Q: The target is a secreted protein from Streptomyces, possibly just one domain of it.

Target sequence: MRKRIGLLAAAGALALVGATAPTAAADGHGKGYYGVWASNVNVREVYPDACWNYPSPTNCPGILGQVSAPTQVFVRCQFAGQPVGGNPYWVVVEVPGWTHYGVMASYYIDNRTNWIDGVPTECVWAGG

Starting binder sequence: DKEEEIRLKVKQILFRIKAANGVNEEAKLKFIKLLAKIGIDEKYKKIIIELIEKFKDEDKELAEKVLKIFLKLTQ

Predicted starting complex, target first:
Amino acid sequence: MRKRIGLLAAAGALALVGATAPTAAADGHGKGYYGVWASNVNVREVYPDACWNYPSPTNCPGILGQVSAPTQVFVRCQFAGQPVGGNPYWVVVEVPGWTHYGVMASYYIDNRTNWIDGVPTECVWAGG
Amino acid sequence: DKEEEIRLKVKQILFRIKAANGVNEEAKLKFIKLLAKIGIDEKYKKIIIELIEKFKDEDKELAEKVLKIFLKLTQ
């Protein structure tokens, strides 16, 4: 549950040591939908200065709601904050059916690496 | 490039406006006032209007409200 199986289809990535890139060093498919592997994960208000500059439960005290597996969330951007479960990153997410962006610890995103490959660090709307 | 820095800053402020909208209207107004401060310079005011117009793709109703308040604050 806490780990994705299906790394890179590594079975699909196969047993060839010299032929395979180190796929565990970076996992992710850019902005898009990712699973949440835990239950009752807080999704927090991100607009306050303290939260925006360094996300943490203390700096992001407003809770918009919670998400639980098997919900998927749209991950828009990621940036450093207080580590949760050893993962220093937090993500801004859009939850299907919600009307607001929120921020949550990246630790709870179903991705094999702390850094989510291809997700930008700058939180801007698309189209600019 | 100064213009590119301003464009990025404005896009980030618009993103935060969206994040505050319907949650904390006081914070939303604070962020619109930050846009207005940037928009004192007429060159940047035009850029901000352009970006708010493009922001309609994200949220048309919000963008229209932001534009109205921004123009009032920068007249």

A: All structures and binding outcomes here are computed predictions rather than measurements.

Q: What does R16Y do in the binder's first helix?

A: The predicted effect is negative. R16 lies against target W52, forms a salt bridge with target D49 and hydrogen-bonds to the backbone of target Y47. The tyrosine candidate has no reliably modelled complex. A long, flexible, positive side chain may suit this spot better than a rigid ring.

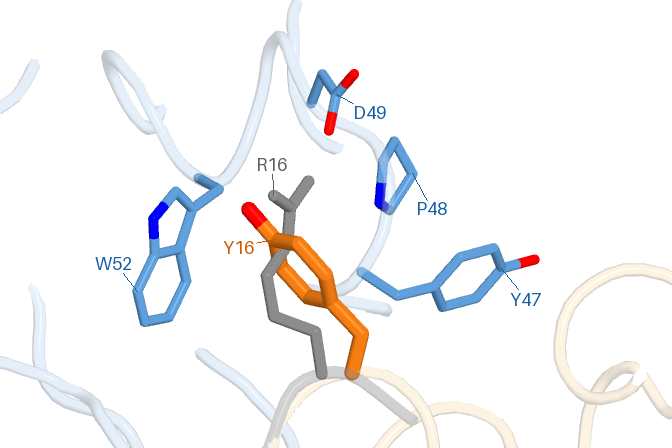
R16Y is shown near target Y47, D49 and W52, with the old side chain gray, the new one orange and target residues blue. Each close-up shows one of several predicted models, with close polar atoms joined by dashes; the text goes by what most predictions agree on, which may be fewer bonds.

Q: And F15W, next door?

A: It scores below the parent sequence. F15 nestles among target W52, R76, V92, Y101, C123 and V124. Tryptophan yields no dependable placement, so the pocket may fit phenylalanine too closely to accept a larger ring.

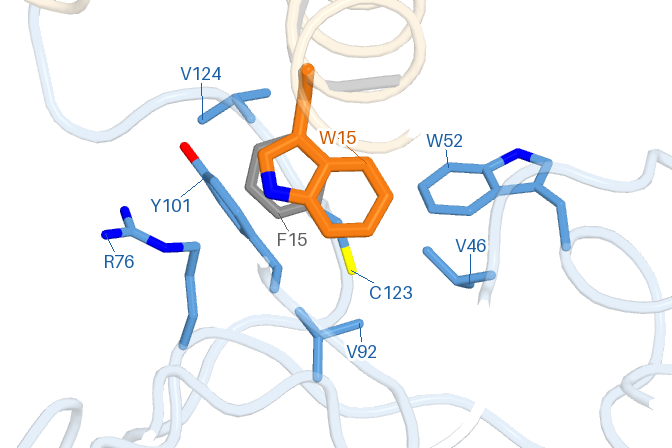
F15W is shown among target W52, R76, V92, Y101 and V124.

Q: How does R16M fare?

A: It underperforms in silico, and its docking is uncertain. Methionine is long and flexible but lacks arginine's charge and hydrogen-bond donors, suggesting that greasy contact with target W52 is not enough.

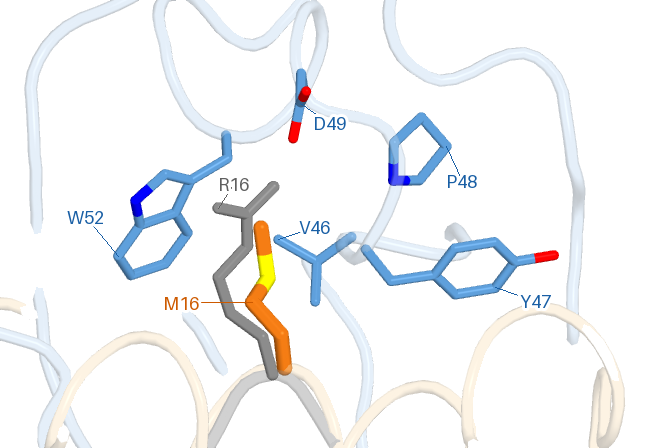
R16M is shown beside target Y47, D49 and W52.

Q: What about E58A, in the third helix?

A: The prediction is essentially unchanged. Alanine keeps the contact with target W125 and removes a negative charge near target E94, but gives up a hydrogen bond to target Y101. These effects may cancel.

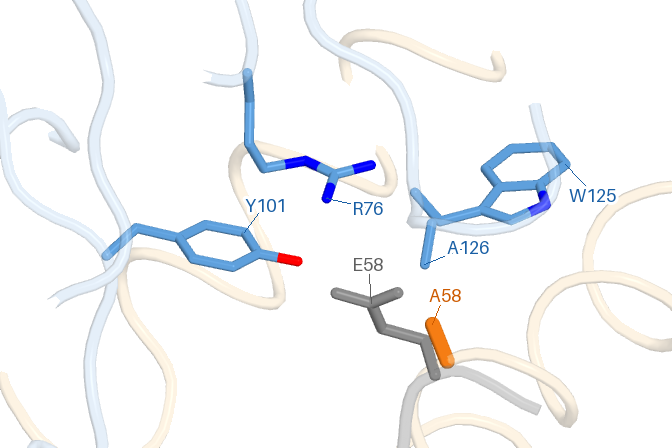
E58A is shown near target R76, Y101 and W125.

Q: What happens with A19Y, F31E and F55L together?

A: The candidate comes out far behind in the prediction, with no trustworthy complex. In the parent sequence, A19 grazes target V46 and Y47, F31 in the second helix rests on target Y47, and F55 in the third meets target W125. Crowding at 19 or losing either aromatic ring could be responsible.

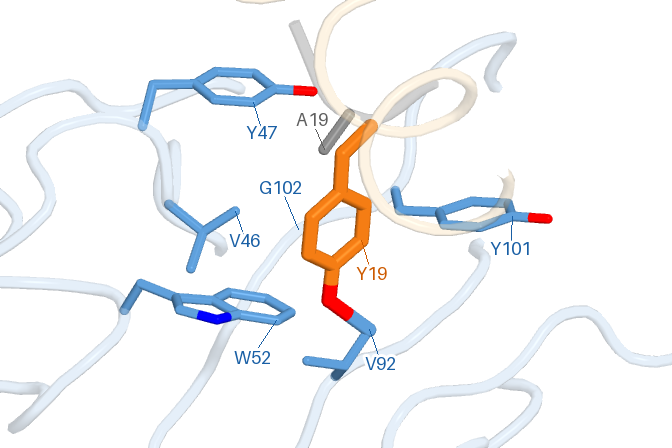
A19Y is shown near target V46, Y47 and Y101.

Q: And R16E with A19F and F55L?

A: This is computed to be strongly unfavorable, again without a settled pose. Glutamate replaces the salt-bridge partner of target D49 with a like charge, position 19 gains bulk, and the ring against target W125 goes. No single mutation can be blamed.

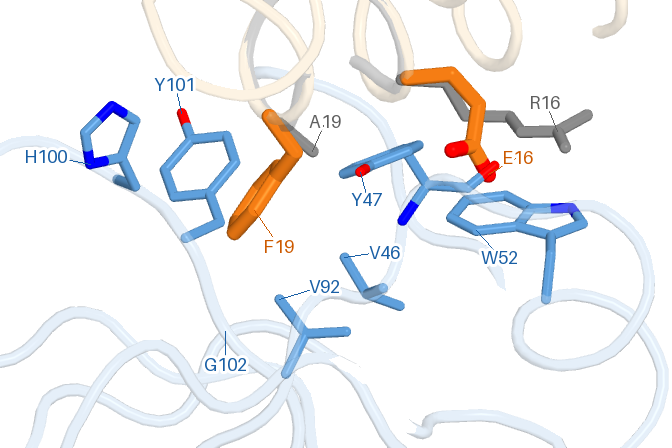
R16E and A19F, laid onto the earlier design's pose, are shown near target Y47, W52 and Y101.

Q: What does E58V give?

A: It outperforms the parent sequence in silico and takes its place. Valine keeps the contact with target W125, which binder F15 now reaches too. Alanine also removed the charge without helping, so valine's larger nonpolar surface probably matters.

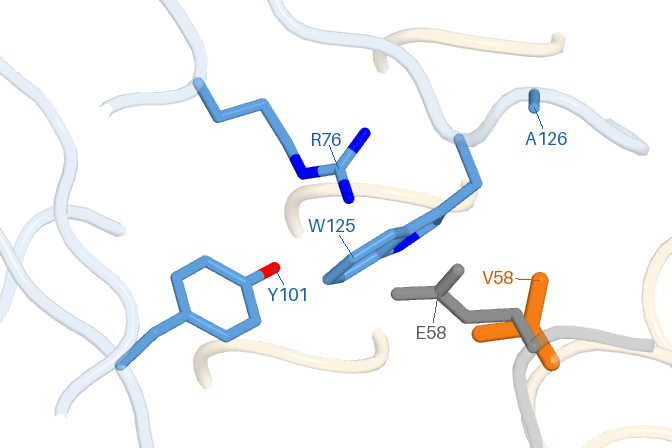
E58V is shown near target R76, Y101 and W125.

Q: How about A19I with A20K, at the end of the first helix?

A: The predicted effect is strongly negative, and the binder cannot be placed with confidence. Both alanines now touch target Y47, and A19 also contacts target Y101 and hydrogen-bonds to it through its backbone. This close approach may leave too little room for the pair.

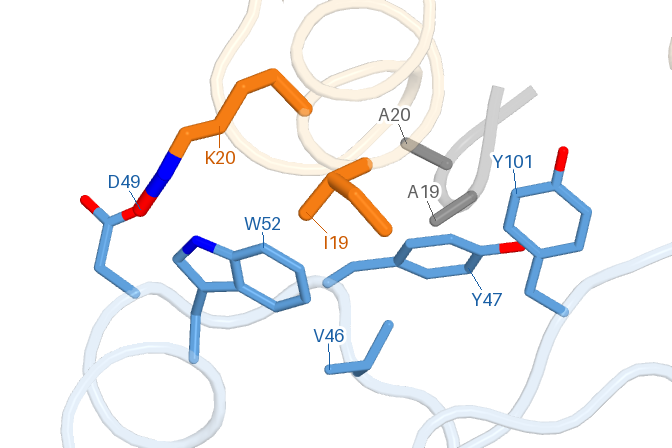
A19I and A20K are shown near target V46, Y47 and Y101.

Q: What of K11S, F15V and V23H?

A: Together they score far below the parent sequence. S11 still touches target V124. H23, in the loop after the first helix, hydrogen-bonds to target E45 and H100 but loses valine's contact with target Y47. V15 loses target R76, V92 and a backbone hydrogen bond to target Y101. An underfilled pocket is a plausible cause, though not an isolated one.

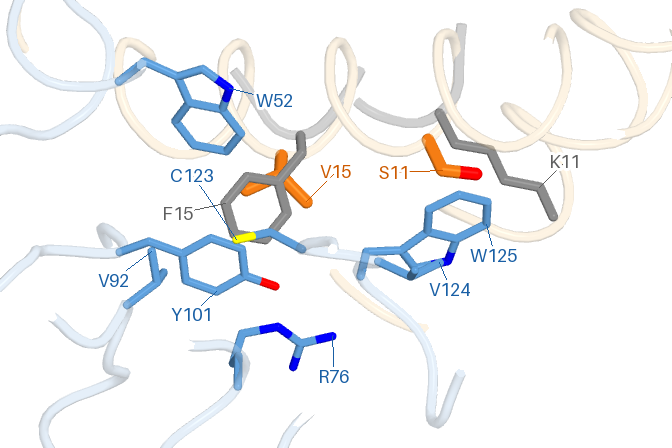
F15V and K11S are shown near target W52, R76, V92, Y101 and V124.

Q: What do F31Y and L34E do in the second helix?

A: They come out far ahead in the prediction, and both join the parent sequence. Where F31 simply rested on target Y47, tyrosine hydrogen-bonds to that residue's backbone and to target D49. Binder N24 also gains a hydrogen bond to target Y47. Meanwhile R16 loses both its polar links, A20 loosens, and E34 puts a like charge near target D49 where leucine had no steady contact. The tyrosine hydroxyl looks the likelier source of the gain, but neither mutation is tested alone.

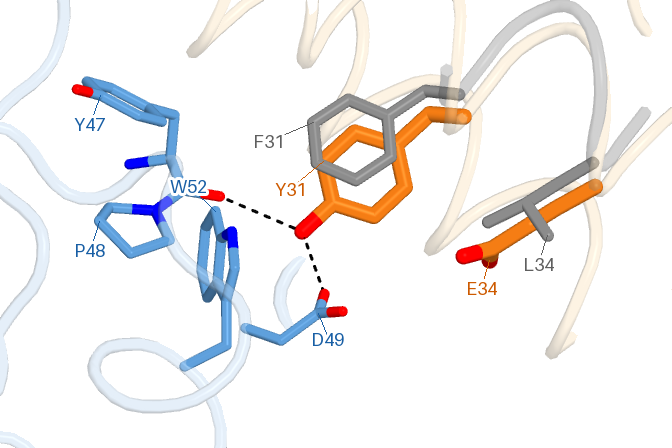
F31Y and L34E are shown near target Y47, D49 and W52.

Q: And L14D, in the first helix?

A: It is computed to be highly unfavorable. Leucine leans on target W125, whereas aspartate hardly reaches it. A short, charged side chain is probably a poor partner for that broad ring.

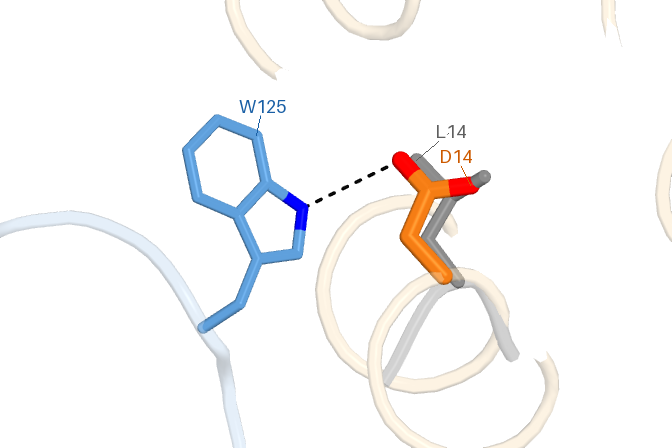
L14D is shown beside target W125.

Q: What does R16Y do in the current parent sequence?

A: It underperforms badly in silico, leaving no reliable pose. R16 now contacts only target W52, so a lost salt bridge cannot be the whole explanation. Its shape or overall charge may matter as well.

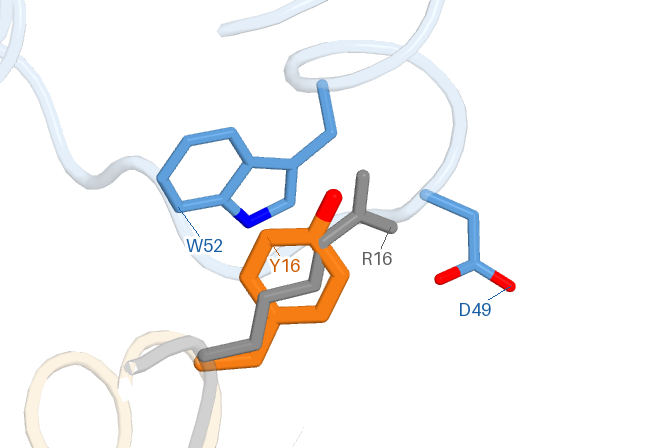
R16Y is shown near target D49 and W52.

Q: What about its neighbor, I17L?

A: It scores about level and is not kept. Neither side chain has a lasting contact with the target, consistent with a mild swap outside the interface.

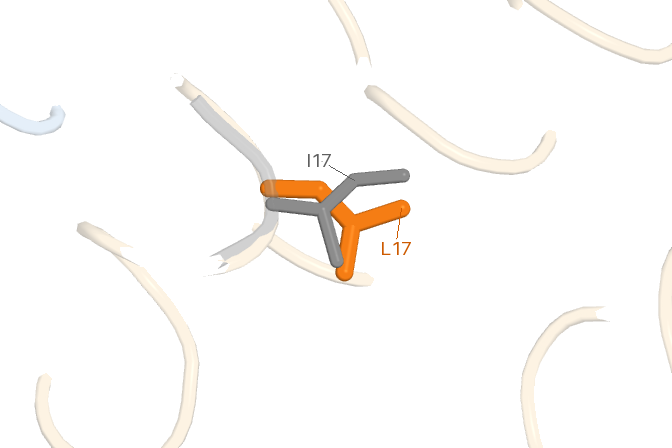
I17L is shown with no target residue close enough to draw.

Q: How does the loop mutation N24D fare?

A: The predicted effect is sharply negative, and the complex becomes uncertain. N24 lies against target Y47 and hydrogen-bonds to it. Aspartate has a similar shape but is charged and lacks the amide donor, suggesting that the neutral amide matters.

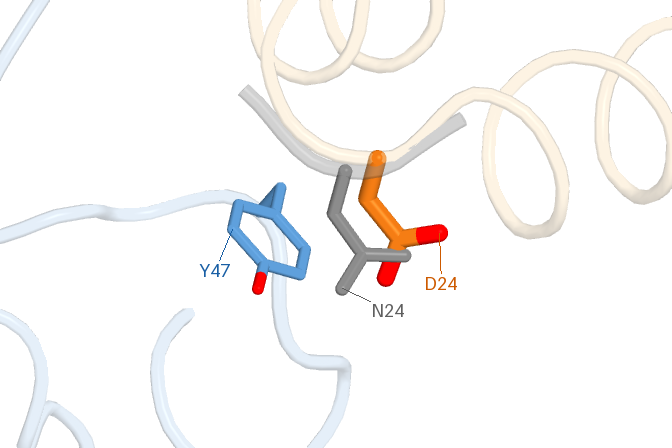
N24D is shown beside target Y47.

Q: And A20V?

A: The computed effect is neutral, so A20 stays. Alanine skims target Y47, and valine skims target V46 too. Elsewhere, binder K11, F15 and K18 gain contacts while V23 and N24 let go of target Y47, possibly an even trade.

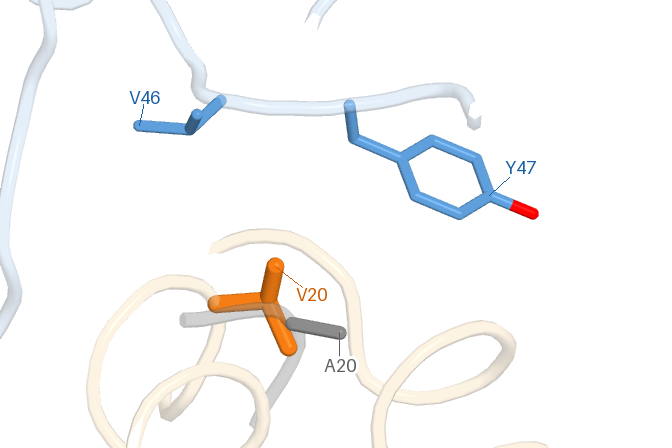
A20V is shown near target V46 and Y47.

Q: What comes of N21D, I48V and K54E?

A: The candidate scores above the parent sequence, and all three are carried forward. Loop position 21 only brushes target H100 before and after. In the third helix, position 48 stays off the interface and E54 drops lysine's contact with target W125. These contacts do not explain the gain.

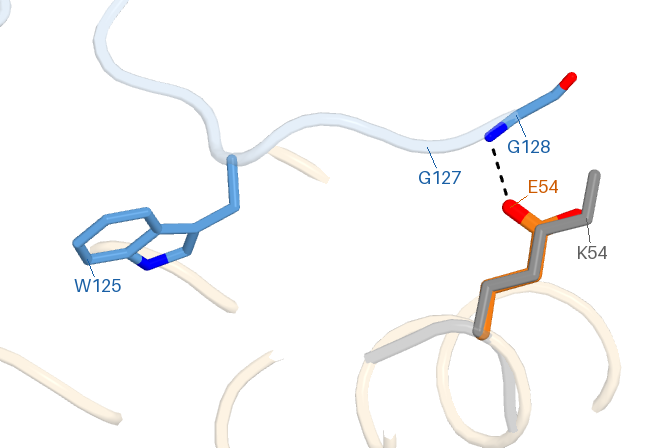
K54E is shown near target W125, G127 and G128.

Q: What about L8V, N24Y and L51S?

A: They come out well behind in the prediction, with no credible docking. L8, in the first helix, touched target E122, while L51, in the third, had no steady target contact. Losing the N24 amide at target Y47 would fit the aspartate result, though serine at 51 might also weaken the fold.

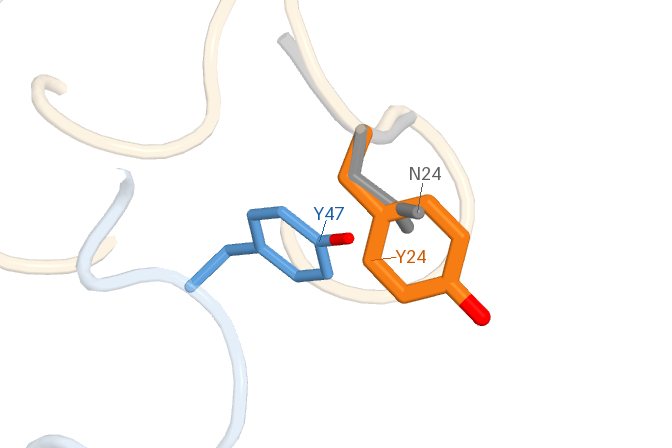
N24Y is shown beside target Y47.

Q: And N24K with F55Y?

A: The pair is computed to be very unfavorable. Y55 keeps its contact with target W125 and adds a hydrogen bond to it. K24 still touches target Y47 but loses its hydrogen bond. That again points toward asparagine, although F55Y may contribute.

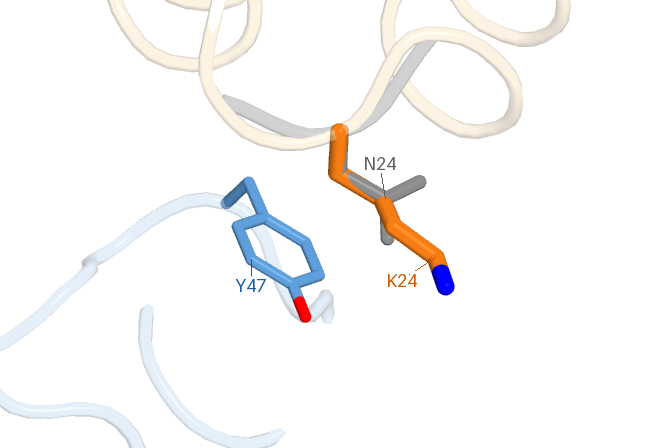
N24K is shown beside target Y47.

Q: Which design is best overall?

A: The one carrying N21D, F31Y, L34E, I48V, K54E and E58V. It scores far above the start, with a confidently predicted interface.

Final sequence: DKEEEIRLKVKQILFRIKAADGVNEEAKLKYIKELAKIGIDEKYKKIVIELIEEFKDVDKELAEKVLKIFLKLTQ

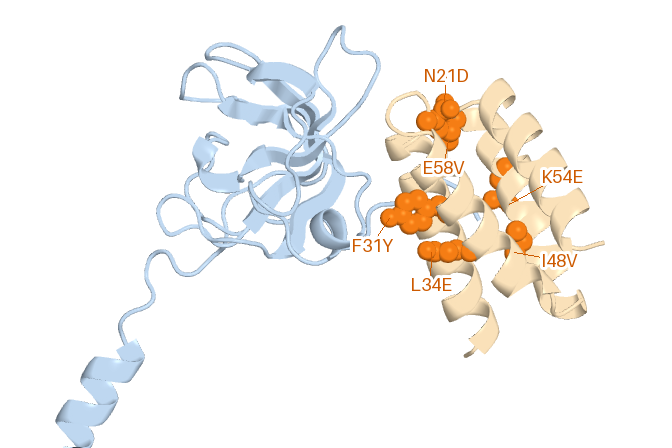
The final complex is shown with the target pale blue, the binder pale orange and side chains that differ from the start as orange spheres.

Q: What does this target want from a binder?

A: The predictions favor phenylalanine at binder position 15, filling the pocket around target W52, V92 and Y101, with arginine at 16 beside target W52. Around target Y47 and D49, they favor asparagine at 24 and probably tyrosine at 31 for hydrogen bonds, supported by V23, A27 and a salt bridge from K30. Near target W125, they favor nonpolar side chains: leucine at 14, valine at 58 and the retained phenylalanine at 55.

They disfavor resizing F15, replacing R16 or N24, and putting aspartate at 14. Bulk at 19 also looks risky, although that evidence, like the evidence against shrinking F15, comes only from combined mutations.